The target is a bacterial regulatory protein of the ArsR family, from Pseudomonadota.

Target sequence: MISAYRSDIPPEWLHLSHVFAALGDEERQRILLLFEPGAPLNASDIARASTLSRTTVSHHLKLLCDAGILERSRHGREIHFRLCAAALIGHLKSVIDYLEDHR

Starting minibinder: GPDFDLTSVEDLKEIAKIFKEEFEKNRRAFKEDPELRKAFLDALEEIFNIIDNVKKAKGEPDEDLDAIDTEVFELSFNLQSLQ

This is the structural model for those sequences.
């Protein structure tokens, strides 16, 4: 038996390609590992902790923000980034739940 | 262009302003021309290096220099968003 080829995907999966593309880079994974629970970082903190140039950091942060993994906010004269862990967990859990249903 | 003192916070502020104006004037060209985007990014990286050198020389926080750093970072971030 084969399921029908769908004309859409579940709404909760619409962003998965962006999430996996963003996570599929070792430097972006290393950037995410800099974040502590509840502790935002500015771009200078991230650049200082890494071997990456400032423009390379901006590239990776832009991709992580586009995927909804990081959230950018202005804090006085600084730009801060924070990890949106709950949103990311939700995306990944929807895939896990699907796979669990097919065990 | 103009004579700039690359150790002066005021001159760095003017440089950042010029780059921001250039970006806004030429958004379409930056969107459509990868080589132009690359050249602009390279220039922004050089500005970051200059900012970092001035920070080291001062040895203490400077609100205006931090604001310039943020403006250049935003410019880099926004340029990446055109791709």
């Amino acid at each position: 038996m084969i399921s029908a080829y769908r004309s859409d995907i579940p709404p909760e999966w619409l962003h998965l390609s962006h999430v996996f593309a963003a996570l599929g880079d070792e430097e972006r994974q290393r950037i995410l590992l800099l974040f502590e629970p509840g502790a935002p970082l500015n771009a200078s903190d991230i650049a200082r902790a890494s071997t990456l140039s400032r423009t390379t950091v901006s590239h990776h942060l832009k991709l992580l923000c586009d995927a909804g993994i990081l959230e950018r906010s202005r804090h006085g004269r600084e730009i801060h980034f924070r990890l949106c862990a709950a949103a990311l967990i939700g995306h990944l859990k929807s895939v896990i739940d699907y796979l669990e249903d097919h065990r | 262009g103009p004579d700039f003192d690359l150790t002066s916070v005021e001159d760095l502020k003017e440089i950042a302003k010029i780059f921001k104006e250039e970006f806004e004037k030429n958004r379409r060209a930056f969107k459509e021309d990868p080589e132009l985007r690359k050249a602009f990014l390279d220039a922004l990286e050089e500005i970051f290096n200059i900012i970092d050198n001035v920070k080291k020389a001062k040895g203490e926080p400077d609100e205006d220099l931090d604001a310039i750093d943020t403006e250049v970072f935003e410019l880099s971030f926004n340029l990446q968003s055109l791709q």

Nothing here was measured: every structure and every outcome is a prediction.

The first step, L41M/F48A, ranked far below the starting design. Both positions lie in the binder's second helix, where L41 had rested against the target's T55, and F48 against R54 and T55. The variant could not be placed reliably on the target. Alanine cannot cover the surface that a phenyl ring does, a likely cost, although the methionine may have contributed.

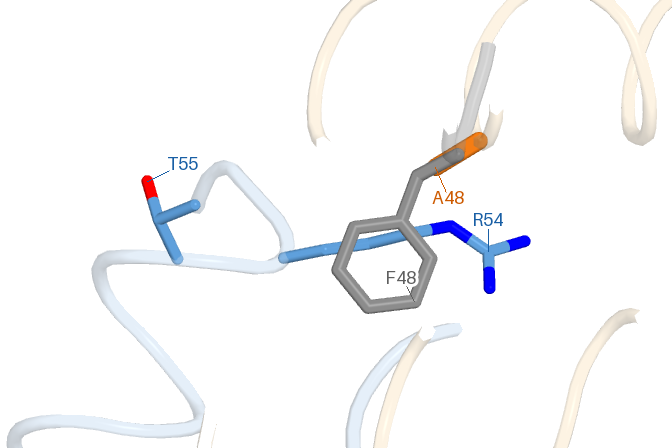
F48A beside target R54 and T55, with the old side chain in gray, the new one in orange and target residues in blue. Each close-up shows one of several predicted models, with close polar atoms joined by dashes; the text goes by what most predictions agree on, which may be fewer bonds.

With E45F/D66Y, predicted binding was much weaker. E45, also in the second helix, had touched the target's S53 and hydrogen-bonded to T55 and to the backbone of R54 and T55. D66, in the third helix, only grazed the target's R77. No dependable complex emerged, plausibly because phenylalanine cannot take over a carboxylate's hydrogen bonds.

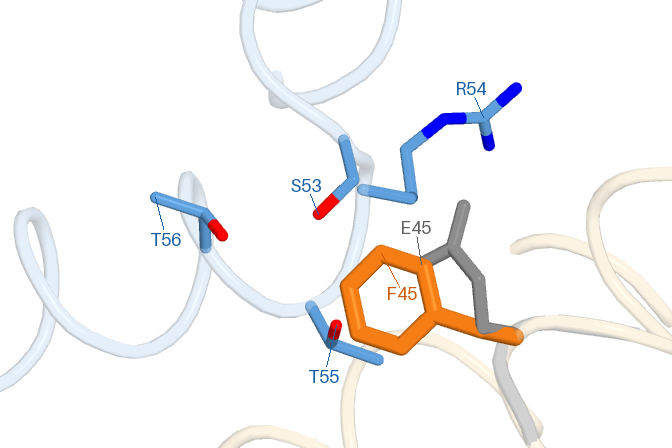
E45F, overlaid on the earlier design's pose, with target S53, R54, T55 and T56.

D64E/S76P, both in the third helix, ranked lower than the start. The longer glutamate lost D64's salt bridge to the target's R77. Proline still touched the target's T55 and S58, but lacked the hydroxyl that had bonded to S58, and it tends to strain helices. Elsewhere, the binder's Q80 lost its hydrogen bond to the T55 backbone, and its D66 came close to the target's similarly charged E78.

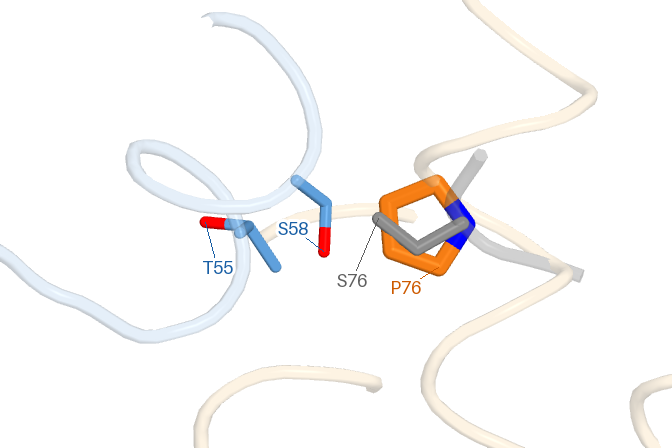
S76P next to target T55 and S58.

Next came E45S/F73Y/E74L, which underperformed badly in silico. In the third helix, F73 had nestled among the target's A43, S58, L61 and F81, while E74 formed salt bridges with R72 and R74 and touched I79. The mutations added a hydroxyl at a largely nonpolar site, removed the charge facing those arginines and shortened the side chain at 45. Any of these could explain why the binding mode became uncertain.

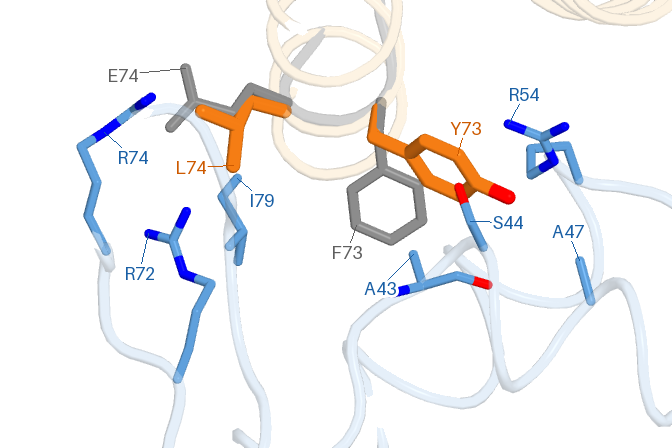
F73Y and E74L, superimposed on the earlier pose, with target A43, S44, A47, R54, R72, R74 and I79.

F73M/E74N/S76P also ranked far lower, leaving the starting design as the current lead. Methionine is hydrophobic but has no flat ring to offer the target's L61 and F81, asparagine cannot form salt bridges, and proline cannot reproduce serine's bond to the target's S58. Without a trustworthy model of the complex, these remained possible causes only.

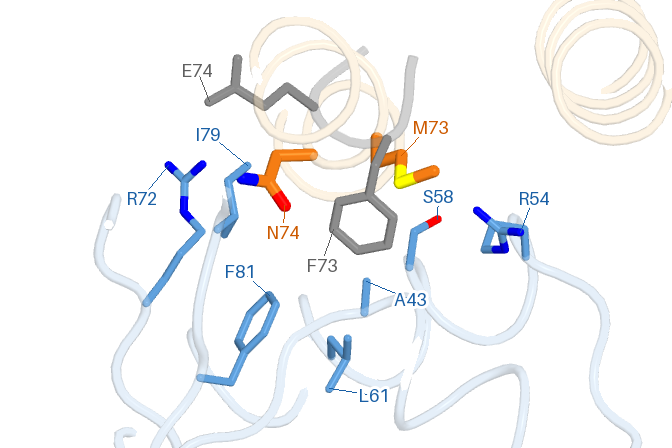
F73M and E74N, placed on the earlier pose, among target A43, R54, S58, L61, R72, I79 and F81.

Predicted binding fell sharply for E45H/F48Q/S76L. This variant gave up both the carboxylate and the aromatic ring that had met the target's R54 and T55, and put a bulkier, nonpolar residue where serine had bonded to S58. It found no clear placement, perhaps because polar and nonpolar contacts were disrupted together.

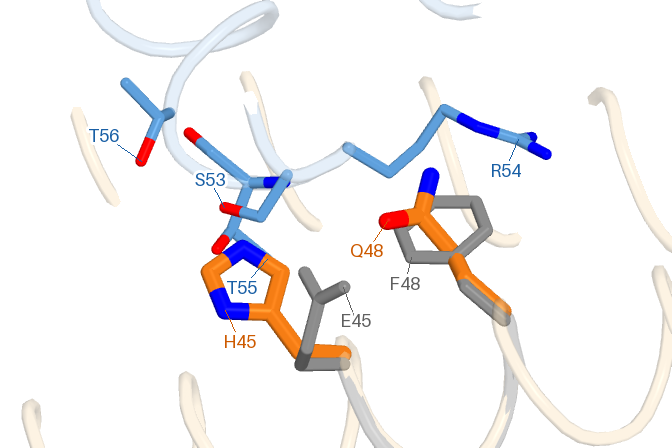
E45H and F48Q, mapped onto the earlier pose, near target S53, R54, T55 and T56.

For E45N/F73L/F77L, the result was a much lower rank. The binder's F77, one helical turn beyond F73, had lain against the target's L61, K62, C65, R72 and F81. Leucines preserve hydrophobicity but may cover this broad patch less well than rings do. Position 45 lost its charge too, so the unreliable docking could not be blamed on the leucines alone.

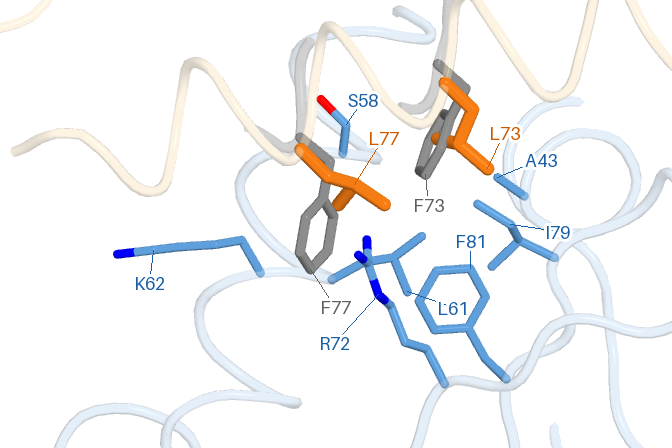
F77L and F73L with target A43, S58, L61, K62, R72, I79 and F81.

K55R/E74D/Q80D outperformed the starting design in silico. The shorter D74 kept the salt bridges to the target's R72 and R74, along with the I79 contact. Near the end of the third helix, D80 traded glutamine's bond to the target's T55 backbone for one to H59, still touching H59 and K62. In the second helix, K55 had only brushed the target's S44, and its arginine replacement sat near the target's R54, a seemingly unfavorable pairing.

Around them, the binder's E71 gained a salt bridge to R74, N78 a hydrogen bond to R72 and F73 a contact with V57, while T70 lost its bond to the target's R77 backbone. Better pairing with the target's arginines may have helped, though no single mutation could be credited. All three were carried forward in the new lead.

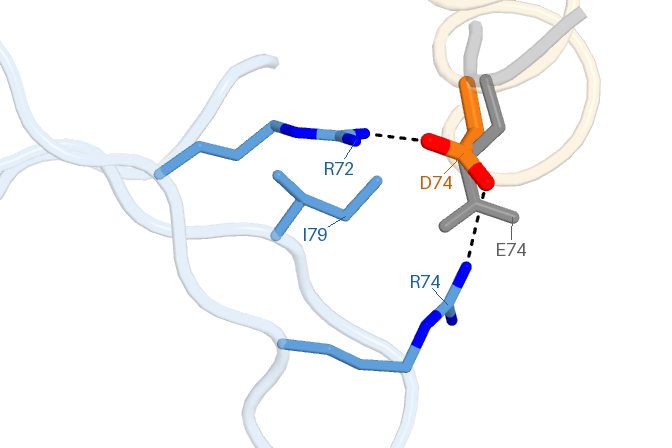
E74D facing target R72, R74 and I79.

D69Q/S81Y ranked far below that lead. In the third helix, D69 had formed a salt bridge with the target's R54, and S81 had touched K62. Neutral glutamine gives up the charge pairing, and tyrosine needs much more room than serine. Either might account for the lack of a convincing complex.

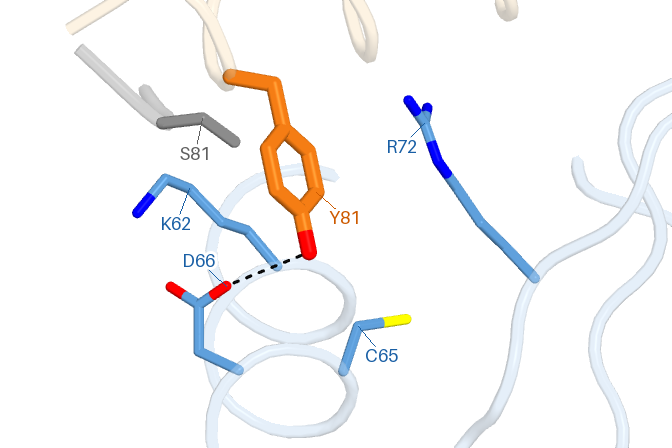
S81Y near target K62, C65, D66 and R72.

Much weaker binding was predicted for D74S/S81F. Serine lost the salt bridges to the target's R72 and R74 and barely reached R74 or I79, and the binder's N78 lost its bond to R72. F81 on the binder simply touched the target's K62, as the serine there had. The missing charge at 74 seemed the likelier cause.

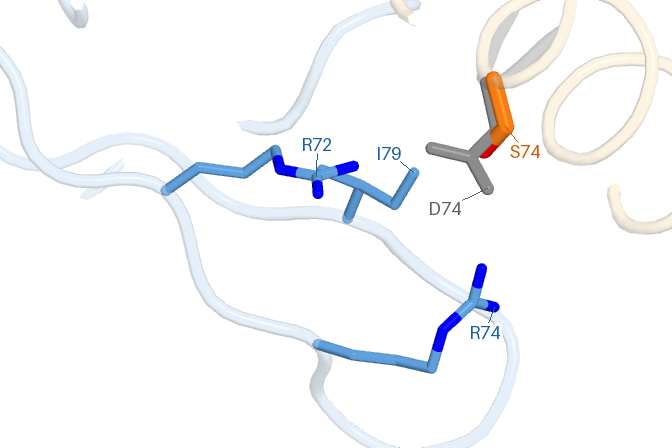
D74S with target R72, R74 and I79.

E45Y/R55A/D74P fell far down the ranking. Alanine removed the positive charge near the target's R54, but tyrosine displaced the glutamate bonded to T55, and proline replaced the aspartate paired with R72 and R74. The binder had no well-defined position, suggesting that any relief from repulsion was outweighed by lost polar contacts or a distorted third helix.

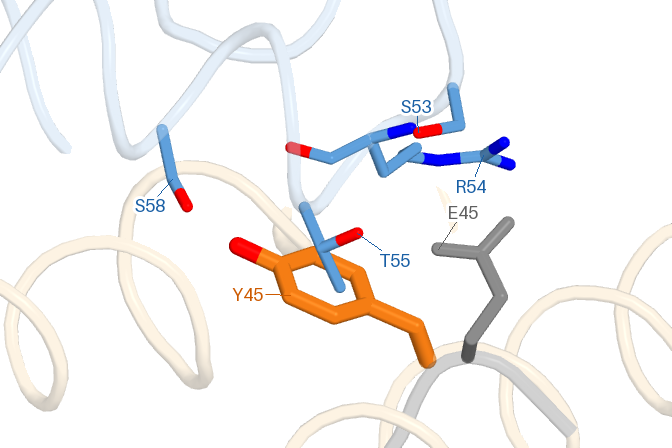
E45Y, overlaid on the earlier pose, beside target S53, R54, T55 and S58.

In silico, F48L/E71Q underperformed the current lead by a wide margin. Leucine still touched the target's R54 but no longer reached T55. Glutamine at 71, in the third helix, lost the salt bridge to the target's R74 and made no lasting contact. The binder also shifted on the target, so these modest-looking substitutions may have loosened the hold of both helices.

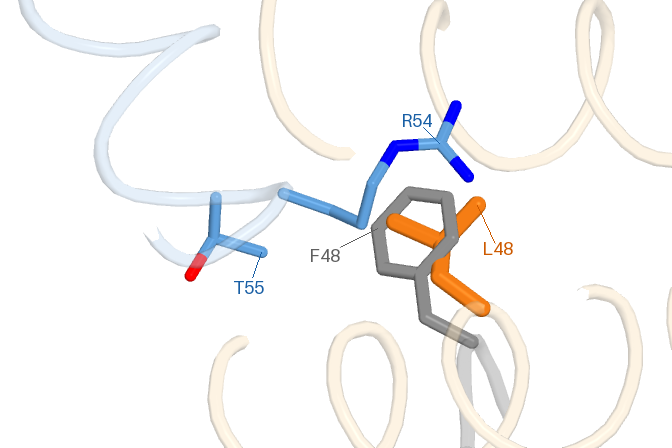
F48L alongside target R54 and T55.

The step A67F/D69E ranked higher than the current lead. Early in the third helix, F67 lay against the target's R77, as alanine had, and E69 preserved the salt bridge to R54. The list of partners changed too little to explain the gain. An aromatic face can cover more of an arginine, and glutamate suits a helix better than aspartate, so either could have helped. Both mutations were kept.

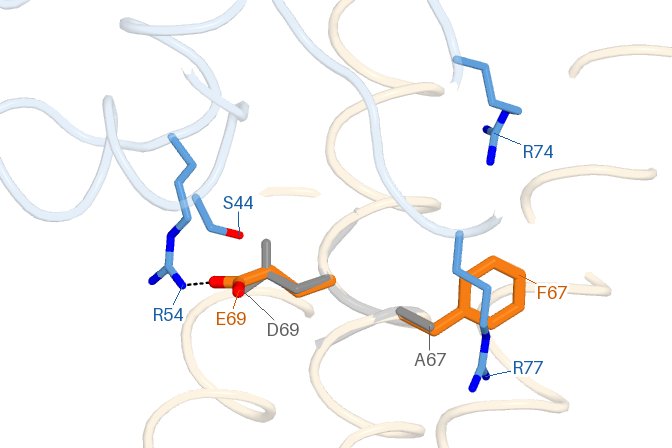
D69E and A67F with target S44, R54, R74 and R77.

V9P/F73I/F77D had far weaker predicted binding than the updated lead. V9, in the first helix, had no regular contact with the target, though proline there could disturb the fold. The other mutations removed both rings from the patch around the target's L61 and F81 and brought in a charge. That was a plausible reason why no reliable binding mode was found.

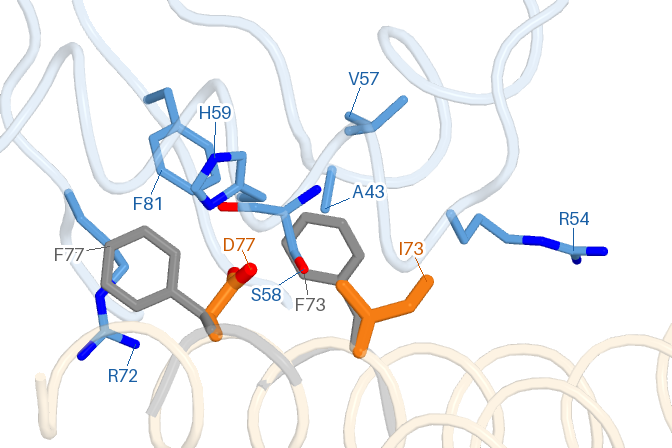
F73I and F77D, superimposed on the earlier pose, with target A43, R54, V57, S58, H59, R72 and F81.

A large drop in rank followed F48L/F77D/D80E, and the complex was again poorly defined. Although the binder's position 77 bordered the target's K62 and R72, it also covered L61, C65 and F81, which are poor partners for aspartate. The smaller residue at 48 and the longer acid at 80, where aspartate had bonded to the target's H59, may have added to the loss.

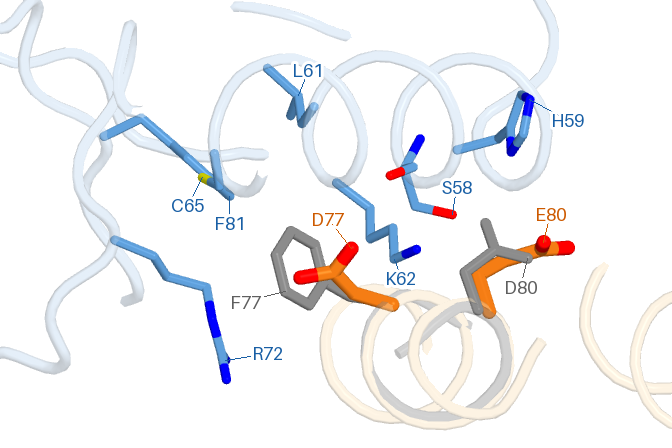
F77D and D80E, placed on the earlier pose, near target S58, H59, L61, K62, C65, R72 and F81.

F40R/F48W strengthened predicted binding. Position 40, in the second helix, made no persistent target contact before or after. Tryptophan lay against the target's R54 and T55 as phenylalanine had, and its larger ring system may have covered them better, though it was never tried alone. The binder's E45 gained hydrogen bonds to S53 and the T55 backbone, and its R55 no longer sat close to R54.

There were apparent costs as well. The binder's K20, in the first helix, approached the target's R74, and F73 left V57 and S58, now lying against A43, S44 and R54. The variant became the current lead with both mutations.

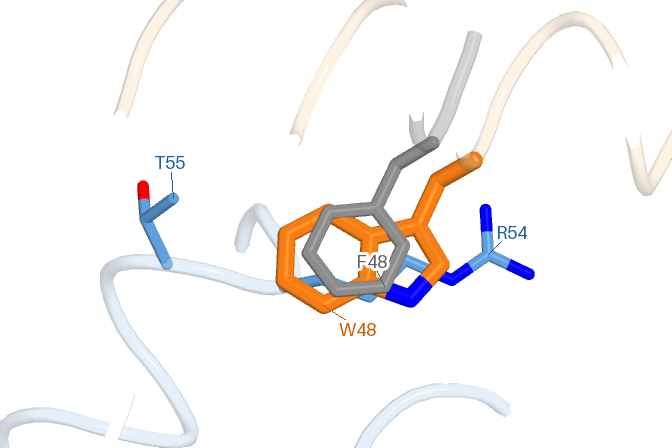
F48W against target R54 and T55.

Compared with this lead, L41F/F73N/D74G ranked far lower. It enlarged the residue touching the target's T55, swapped the ring beside A43, S44 and R54 for a small amide, and deleted the carboxylate facing R72 and R74. Glycine also tends to destabilize helices. The model gave no credible complex from which to separate these effects.

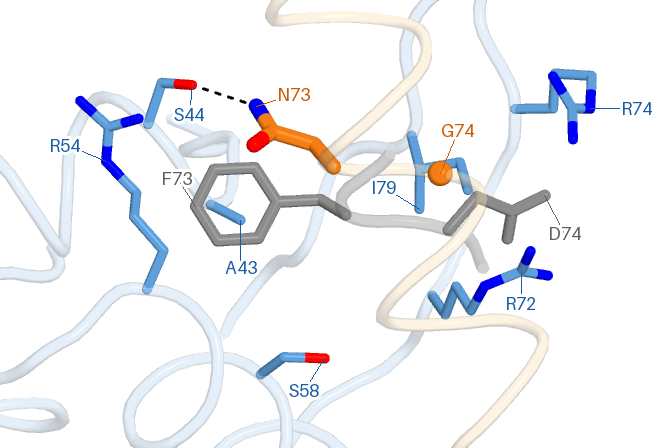
F73N and D74G, mapped onto the earlier pose, with target A43, S44, R54, S58, R72, R74 and I79.

E71M/F73M underperformed heavily in silico, with no secure placement on the target. Methionine at 71 could not maintain the salt bridge to the target's R74, and at 73 it replaced a rigid ring with a flexible chain. Hydrophobic character alone did not appear to be enough for this pair of positions.

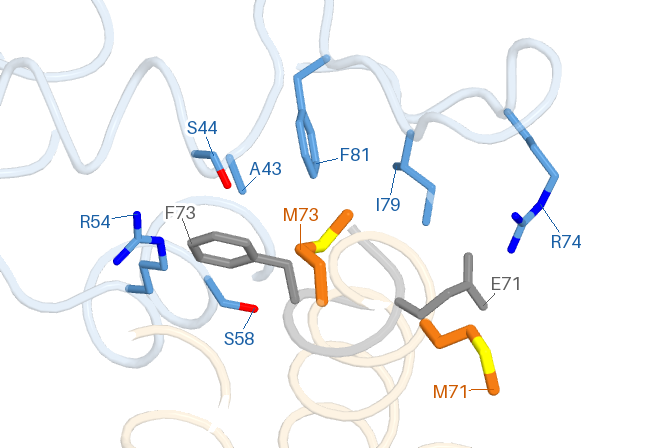
F73M and E71M, overlaid on the earlier pose, among target A43, S44, R54, S58, R74, I79 and F81.

With E45D/D74N/N78H, predicted binding was far weaker and the docking uncertain. Aspartate kept the charge at 45 but may have been too short to bond to the target's S53 and T55. Asparagine kept the size at 74 but lost the charge for R72 and R74. N78, in the third helix, had by then only skimmed the target's R72, making its replacement a less obvious cause.

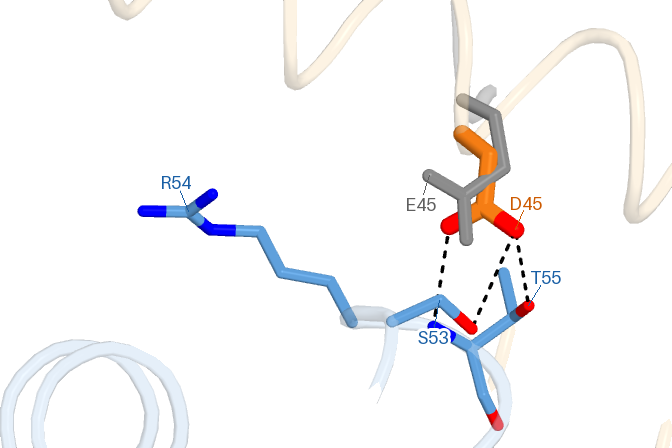
E45D, superimposed on the earlier pose, beside target S53, R54 and T55.

The best design overall carried F40R/F48W/K55R/A67F/D69E/E74D/Q80D. It ranked far higher than the start, and its interface was predicted with confidence.

Final sequence: GPDFDLTSVEDLKEIAKIFKEEFEKNRRAFKEDPELRKARLDALEEIWNIIDNVRKAKGEPDEDLDFIETEVFDLSFNLDSLQ

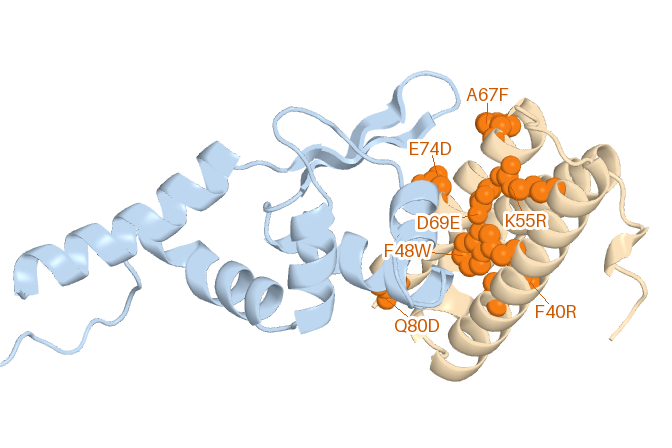
The whole final complex, with the target in pale blue, the binder in pale orange and the side chains that differ from the start as orange spheres.

Against this target, the predictions favor a binder whose third helix combines acidic and aromatic side chains. Acids at binder positions 64, 69, 71 and 74 meet the target's R77, R54, R74 and R72, and D52 in the second helix also pairs with R54. Position 74 accepted glutamate or aspartate, whereas every variant without its charge ranked far lower. Phenylalanine is favored at 77, over the target's L61, C65 and F81, and at 73, beside A43. The binder's F67 covers the target's R77, while its S76 and D80 supply hydrogen bonds to S58 and H59.

On the second helix, the predictions favor a large aromatic residue at 48 against the target's R54 and T55, with leucine at 41 touching T55 and glutamate at 45 bonding to S53 and T55. Because mutations always came in groups, these preferences are inferred from patterns across steps. Those patterns argue against neutralizing the acids that face arginines, replacing E45, shrinking the rings at 48, 73 or 77 or making them polar, adding bulky aromatics at 81, and putting proline or glycine into the third helix.